Replacements in a nanobody against a bacterial metal-sulfur cluster assembly factor

Target, the metal-sulfur cluster assembly factor: MPAESGAPPDAVWDALQRVTDPELPVSIVDLGMVYAVAVYEGGRVAIDLTFTSIGCPGMEMILEDVRAAIEAVPGVTDVAIEIVWSPPWTKARLTTRGRRLLQASGLSL

Starting nanobody, numbered sequentially along the chain: EVQLVESGGGLVEAGGSLRLSCVASGLTFGRHAMAWFRQVPGQEREFVSHINAIGNIMYYADSVKGRFTISRDNAKNAMYLQMNELKPDDTAVYYCAALGEDRKYSTEEEDYDFWGQGTQVTVSS

Structure prediction before any mutation:
């Protein structure tokens, strides 16, 4: 049994933290857009993403960036991304850091 | 005292579904990553699935991918395992386990600090 097969879940999460919204100066993680990450032994990764009601979403650009970021993680063999709308995104999903960054950019929250 | 109590096991026909629950007390539940393990008598415990403390990062053993879904509700101090498309090979005692606050992820049973008593799942053909 291989001791180090597949991708570590923390490495997948760290990769997502580097993906930013093209309209907002904040990572998609800090925007609360990542609802779930499932990592499978063997390297399959499934990601549930949503989109904010703040500003205009660059949906295709974000999806491409997420796929590229996750595919670059050693051990990942496949990436599936599902866009989920339930529960609806609200500003309560912003992390403390995300809220601070949006407020610093002039958004009223 | 930390207690993890599993429920929801039982007898089910192949192809059927069960939902296991694990209710925790005696710890700050939302600060602990959680896992399900299973054990067939005479064998070592086998890792099944893991969920981080927040509940948004999940990891699954290859043997259960696509069939099982782990989740948690931190407001209820509960973790769940939805088991679909059950097979006779899924027959085992299923254990809820919790990591200490200083560790975020592991598939190794030795790393888990707290354990439930187990609930039996039996899948008939």
């Amino acid at each position: 049994m291989p001791a180090e097969s597949g991708a570590p879940p923390d490495a997948v999460w760290d990769a997502l933290q580097r993906v930013t919204d093209p309209e907002l100066p904040v990572s998609i993680v800090d925007l609360g857009m990542v609802y779930a990450v499932a990592v499978y032994e063997g390297g399959r990764v499934a990601i549930d993403l949503t989109f904010t009601s703040i500003g205009c979403p660059g949906m295709e650009m974000i999806l491409e960036d997420v796929r590229a970021a996750i595919e670059a993680v050693p051990g990942v063999t496949d990436v599936a991304i599902e866009i989920v709308w339930s529960p609806p995104w609200t500003k309560a999903r912003l992390t403390t850091r995300g809220r601070r960054l949006l407020q610093a950019s002039g958004l009223s929250l | 005292e930390v207690q993890l109590v599993e429920s929801g096991g039982g007898l089910v026909e192949a192809g059927g579904s069960l939902r296991l629950s694990c209710v925790a007390s005696g710890l700050t539940f939302g600060r602990h990553a959680m896992a399900w393990f299973r054990q067939v008598p005479g064998q070592e415990r086998e890792f099944v699935s893991h969920i981080n403390a927040i509940g948004n990062i999940m990891y699954y053993a290859d043997s259960v991918k696509g069939r099982f879904t782990i989740s948690r509700d931190n407001a209820k101090n509960a973790m769940y395992l939805q088991m679909n498309e059950l097979k006779p090979d899924d027959t085992a005692v299923y254990y809820c386990a919790a990591l200490g606050e200083d560790r975020k992820y592991s598939t190794e049973e030795e790393d888990y600090d707290f354990w439930g008593q187990g609930t039996q799942v039996t899948v008939s053909s």

All structures and outcomes here are computed predictions, and none has been measured.

1. Predicted binding of the target after the binder replacement R31->K remains comparable. This CDR1 position makes no steady contact with the target as either arginine or lysine. Both side chains are long and positively charged, so the exchange probably changes little that the target can sense. The starting design remains the parent, the design on which the next mutant is built.

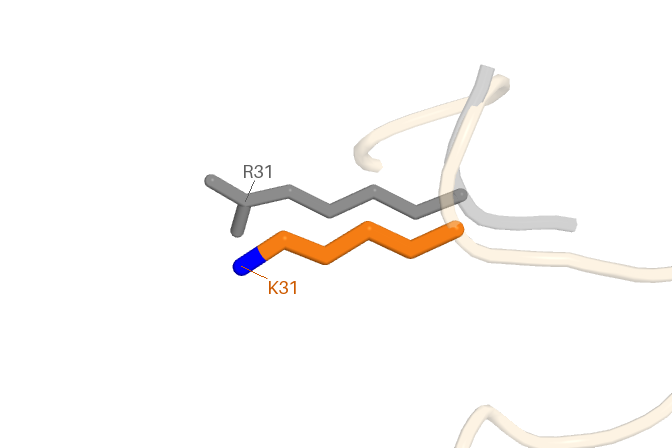
R31->K, with no target residue near enough to draw; close-ups show the old side chain in gray, the new one in orange and target residues in blue. In every panel, a dashed line is a polar contact in that particular model; the text goes by what most predictions agree on, which may be fewer bonds.

2. Versus the parent, the N56->T mutant is predicted to bind far worse. N56, in CDR2, makes a backbone-to-backbone hydrogen bond with V37 in a strand of the target, and the mutant cannot be placed on the target reliably. Threonine has the same backbone groups, so the effect is probably indirect: asparagine readily adopts turn conformations that are difficult for a beta-branched residue. N56 stays.

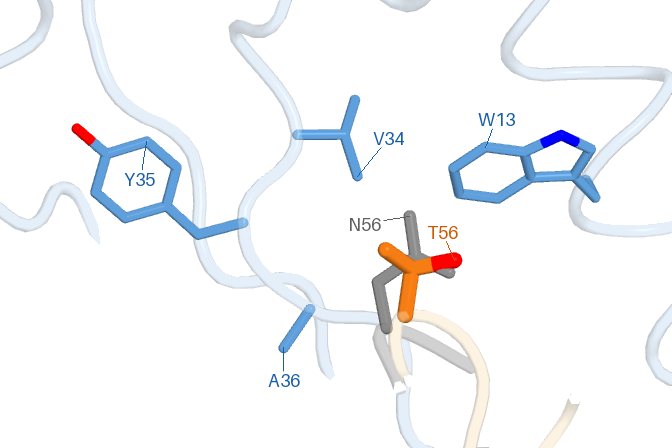
N56->T beside target residues W13, V34, Y35 and A36.

3. Adding N56->S to the binder should make binding much weaker. The parent's hydrogen bond to target V37 cannot be confirmed in the mutant, whose placement is uncertain. Serine is small, polar and unbranched, so branching alone does not account for the previous result. Asparagine's own amide or backbone preferences may be what shapes this part of CDR2, and it is kept.

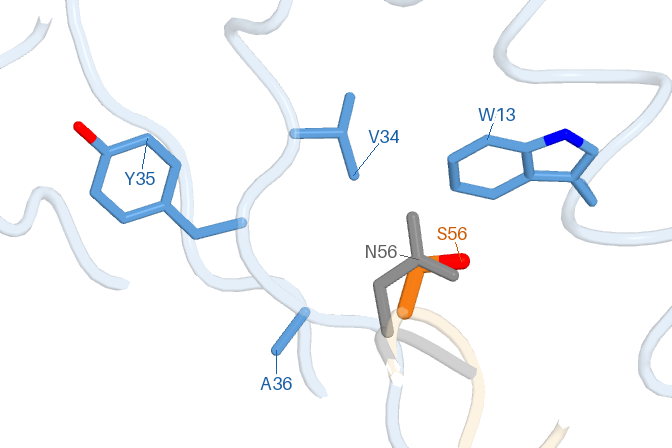
N56->S laid onto the parent's pose, near target W13, V34, Y35 and A36.

4. When Y59->P is introduced into the parent, modelled binding is greatly weakened. Y59 of CDR2 rests against target P9, V39 and E41, bridging a helix and the strand region. No dependable complex emerges with proline. It removes the aromatic ring that spans these residues, and may also distort the backbone between binder M58 and Y60, both of which hydrogen-bond to the target. The replacement is dropped.

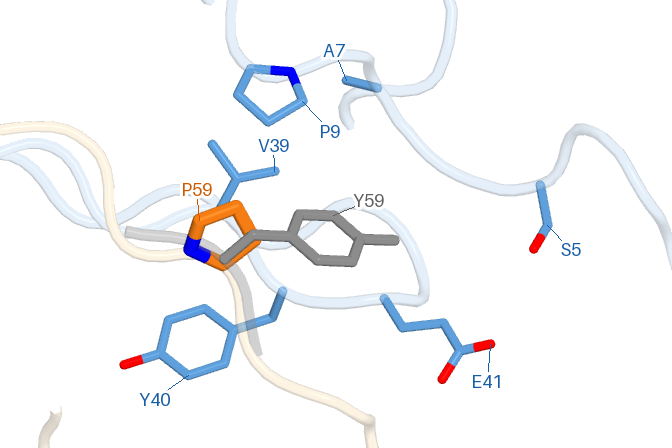
Y59->P laid onto the parent's pose, with target P9, V39, Y40 and E41 among the residues drawn.

5. Should the binder carry Y59->R, its affinity for the target is expected to fall steeply. Arginine could in principle pair with nearby target E41, but the mutant has no well-defined binding mode to show this. A flexible, charged chain is probably a poor substitute for a flat ring against the nonpolar P9 and V39 of the target. The parent keeps Y59.

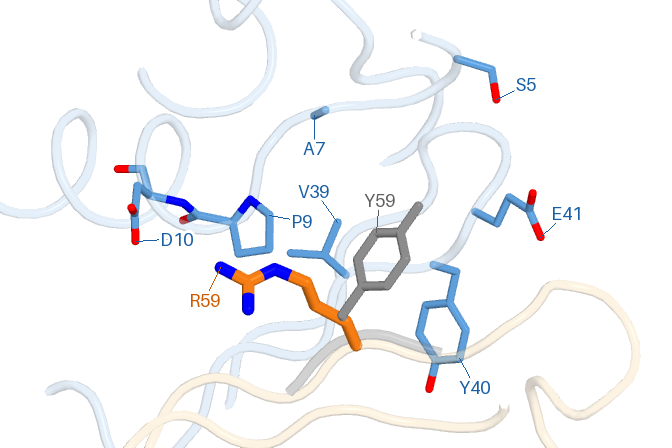
Y59->R laid onto the parent's pose, near target P9, D10, V39 and E41.

6. Computed binding after Y59->F deteriorates, though less than with proline or arginine. Phenylalanine retains the ring that meets target P9, V39 and E41 in the parent, yet the mutant's position on the target is uncertain. The milder loss suggests that the ring supplies part of what is needed and the hydroxyl also matters. No hydrogen bond from that hydroxyl to the target is evident, so its role is unexplained. Y59 is retained.

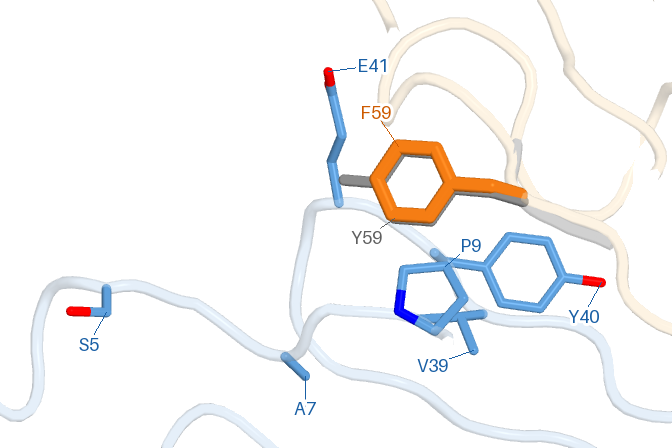
Y59->F among target residues including A7, P9, V39 and E41.

7. The N56->F mutant is predicted to bind far worse than the parent. A phenyl ring might be expected to suit the nearby target aromatics W13 and Y35, but no trustworthy arrangement of the complex is found. As with the small replacements, losing asparagine may unsettle the backbone that bonds to target V37, and added nonpolar surface does not appear to compensate. The parent is unchanged.

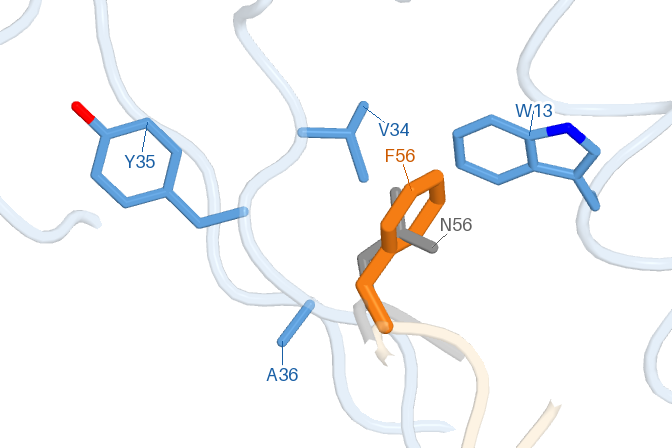
N56->F next to target W13, V34, Y35 and A36.

8. Putting N56->W into the binder should make binding far weaker. Tryptophan offers a large ring and a hydrogen-bond donor, but in a shape very unlike the compact amide of asparagine. Its contacts cannot be read because the modelled complex is unreliable. Crowding near target V37 is possible, although serine's result suggests that the requirement goes beyond size. N56 stays again.

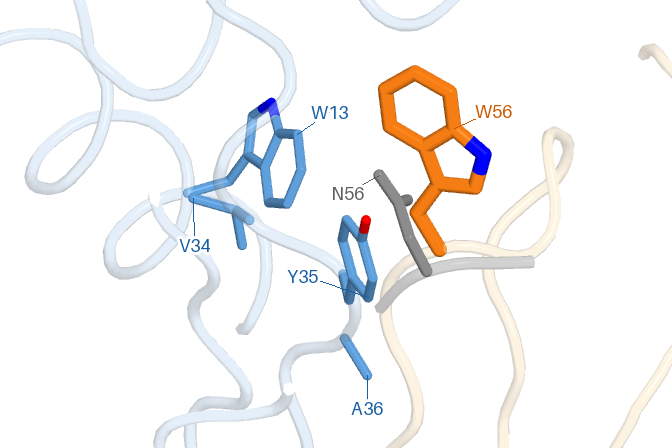
N56->W with the neighboring target residues W13, V34, Y35 and A36.

9. With M58->W in the parent, predicted binding is severely weakened. M58 of CDR2 forms backbone hydrogen bonds with target V37 and V39, much as neighboring strands do in a sheet. The mutant does not settle into a clear position. Such pairing holds the chains close together, and flexible, unbranched methionine may fit alongside it more easily than a rigid indole. M58 is kept.

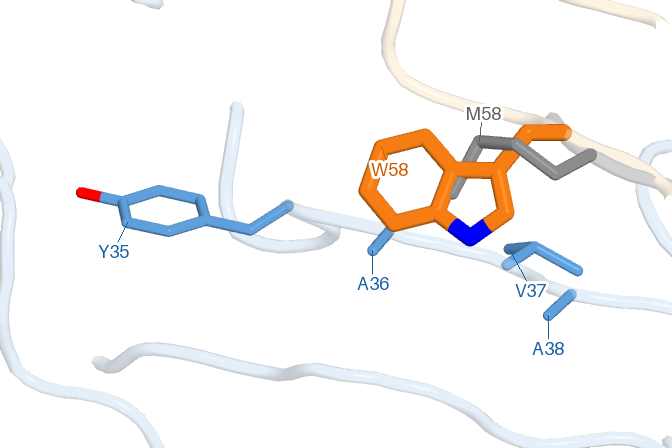
M58->W alongside target Y35, A36, V37 and A38.

10. If the binder carries L99->A, its computed affinity for the target rises. This CDR3 position has no steady contact with the target before or after the replacement, so the contacts do not explain the gain. A smaller side chain near the base of CDR3 might let the loop sit more favorably, but that is conjecture. The L99->A mutant becomes the parent.

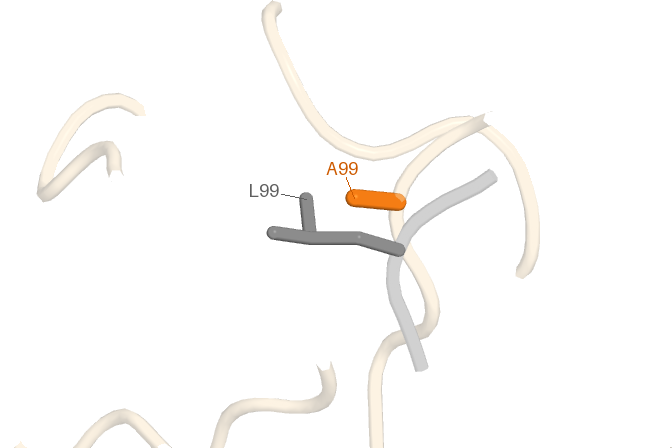
L99->A, with no target residue close enough to be drawn.

11. Modelled binding after M58->T deteriorates, though less severely than it did with tryptophan. Threonine is generally comfortable in strands, yet the backbone bonds that M58 makes to target V37 and V39 cannot be confirmed in this poorly defined complex. Since both a larger and a smaller residue lose ground, methionine's slender, adaptable nonpolar chain seems to matter here. The parent keeps M58, along with A99.

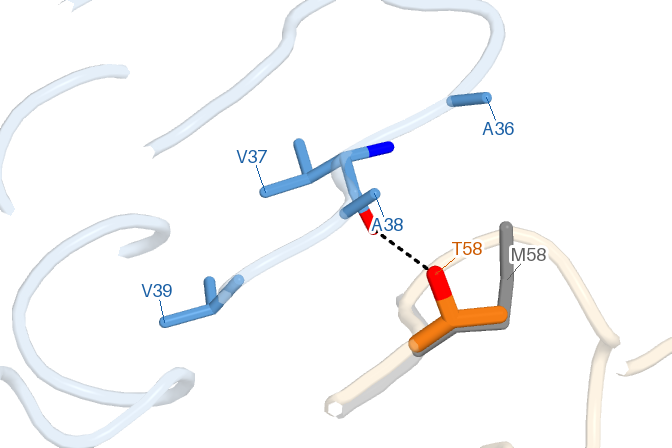
M58->T alongside target A36, V37, A38 and V39.

12. Versus the parent, N56->V is expected to bind far worse. Valine is close to asparagine in size, but it is nonpolar and beta-branched, and the mutant yields no credible docking. This fits the idea that the backbone bond to target V37 depends on a local conformation that asparagine supports particularly well. The replacement is not carried forward.

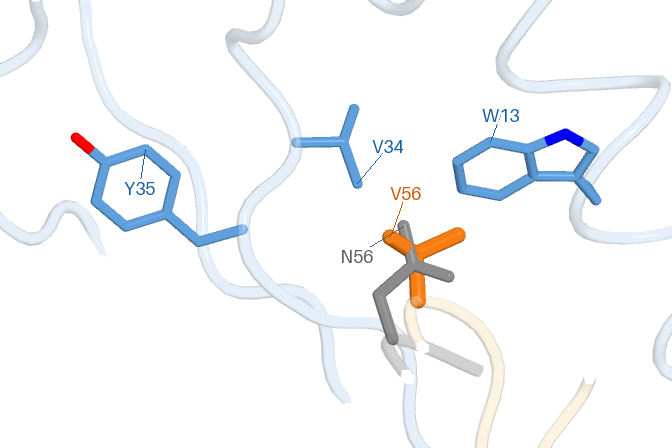
N56->V near target W13, V34 and Y35.

13. Adding Y105->W to the binder should make binding tighter. In the parent, Y105 of CDR3 lies against target P9, at the start of a helix. Tryptophan keeps that contact and also reaches P8 in the preceding loop. Proline rings stack well on aromatic faces, and the broader indole probably covers the adjacent prolines better than tyrosine can. This mutant, carrying A99 and W105, is the new parent.

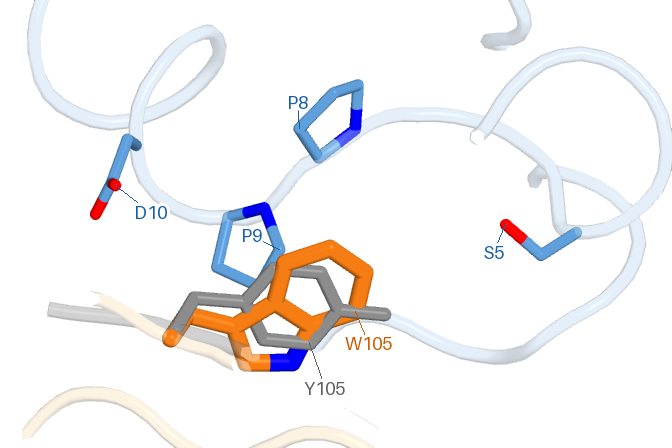
Y105->W beside target S5, P8, P9 and D10.

14. When I57->L is introduced into the parent, predicted binding improves. I57 of CDR2 touches target W13 in this parent, whereas leucine contacts P9, W13 and V37. Moving the branch one carbon outward seems to fit the nonpolar patch between the target's helix and strand better. Elsewhere, binder N56 gains a contact with target W13, while framework K65 loses its contact with target Y40, evidently an affordable loss. L57 joins A99 and W105 in the parent.

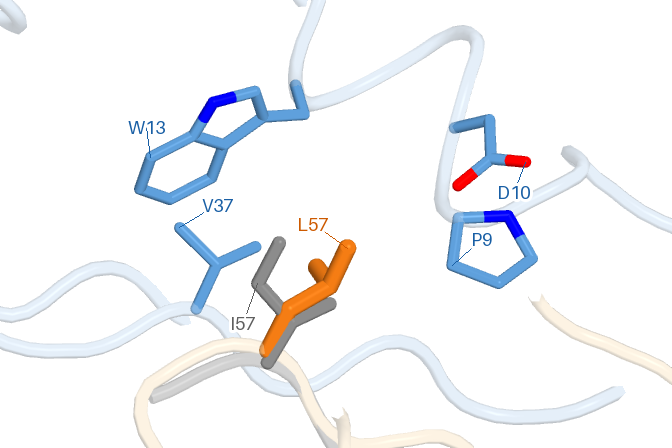
I57->L among target P9, D10, W13 and V37.

15. Should the binder carry W105->I, its affinity is predicted to drop sharply. W105 covers target P8 and P9 in the parent, while the isoleucine mutant cannot be positioned with any certainty. Isoleucine is hydrophobic but short and branched, with no flat face. Taken with the gain from tyrosine to tryptophan, this suggests that the prolines favor a broad aromatic surface over nonpolar character alone. W105 stays.

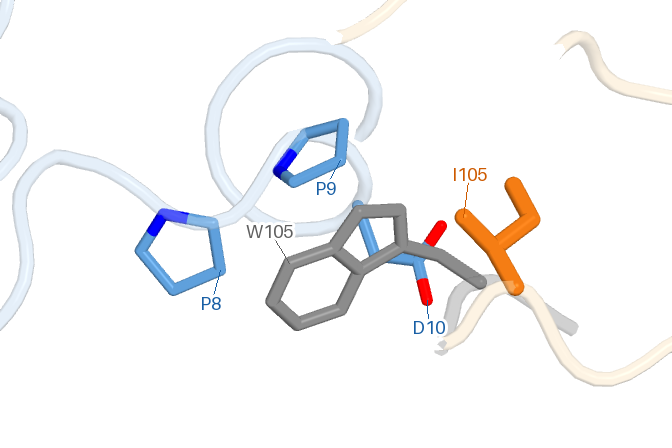
W105->I laid onto the parent's pose, next to target P8, P9 and D10.

16. Computed binding after K104->L deteriorates greatly. K104 of CDR3 only grazes target D10, and the leucine mutant gives no reliable model of the complex. So slight a contact does not readily explain so large a loss. Lysine's positive charge may attract the acidic D10 without a close pairing, or lysine may help the loop present neighboring W105. K104 is retained.

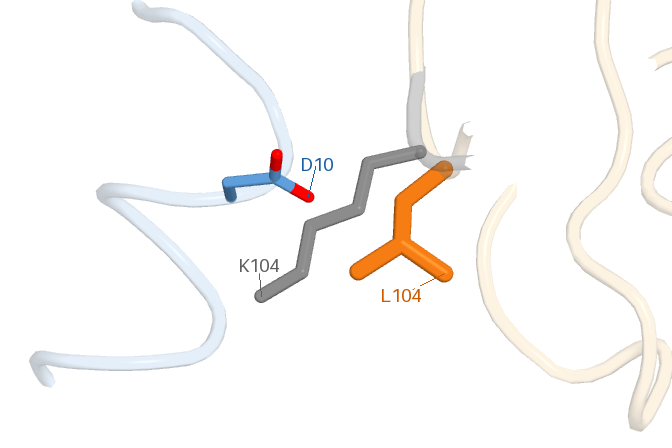
K104->L laid onto the parent's pose, with target D10.

17. Against the parent, the N56->Y mutant is predicted to bind far worse. N56 now touches target W13 as well as bonding to the backbone of V37, and with tyrosine the binding mode is unresolved. A ring with a polar tip serves no better than the other replacements here, again suggesting a need for asparagine's particular shape and backbone preferences. N56 is kept.

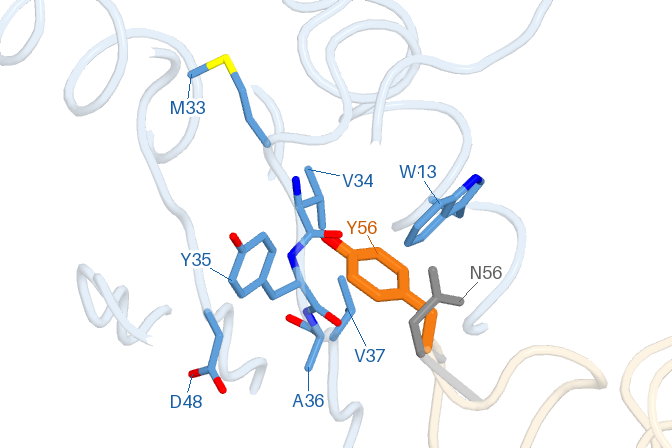
N56->Y laid onto the parent's pose, with target W13, Y35, V37 and D48 among the residues drawn.

The best design carries I57->L, L99->A and Y105->W. It is predicted to bind far better than the starting nanobody, and its modelled interface is moderately confident.

Final sequence: EVQLVESGGGLVEAGGSLRLSCVASGLTFGRHAMAWFRQVPGQEREFVSHINAIGNLMYYADSVKGRFTISRDNAKNAMYLQMNELKPDDTAVYYCAAAGEDRKWSTEEEDYDFWGQGTQVTVSS

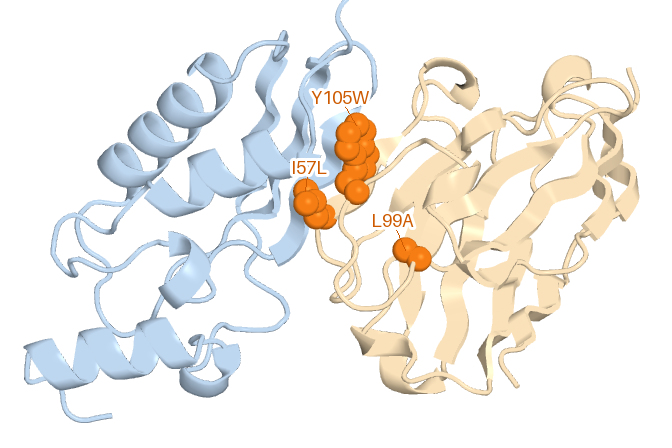
The final complex, with the target in pale blue, the binder in pale orange and the side chains that differ from the start as orange spheres.

For this target, the predictions favor a binder that pairs its backbone with the stretch from V37 to E41. Binder N56 bonds to target V37, M58 to V37 and V39, and framework Y60 to V39 and E41. Y60 also rests on target A38 and Y40, and binder D62 adds packing and a backbone hydrogen bond to E41, though neither Y60 nor D62 was varied. Side chains matter even where the bonds come from the backbone: asparagine is favored at binder position 56 and methionine at 58.

Beside this pairing, the predictions favor well-fitted nonpolar and aromatic side chains around target P9. These are leucine at binder position 57 against P9, W13 and V37, tyrosine with its hydroxyl at 59 against P9, V39 and E41, and tryptophan at 105 over P8 and P9. Lysine is preferred to leucine at binder position 104, near target D10. Away from the interface, alanine is favored over leucine at 99 for reasons that remain unclear, and arginine and lysine serve about equally at 31.

The predictions argue against replacing N56 with small, branched or aromatic residues, putting tryptophan or threonine at 58, trading away Y59 even for phenylalanine, and giving up the aromatic ring at 105.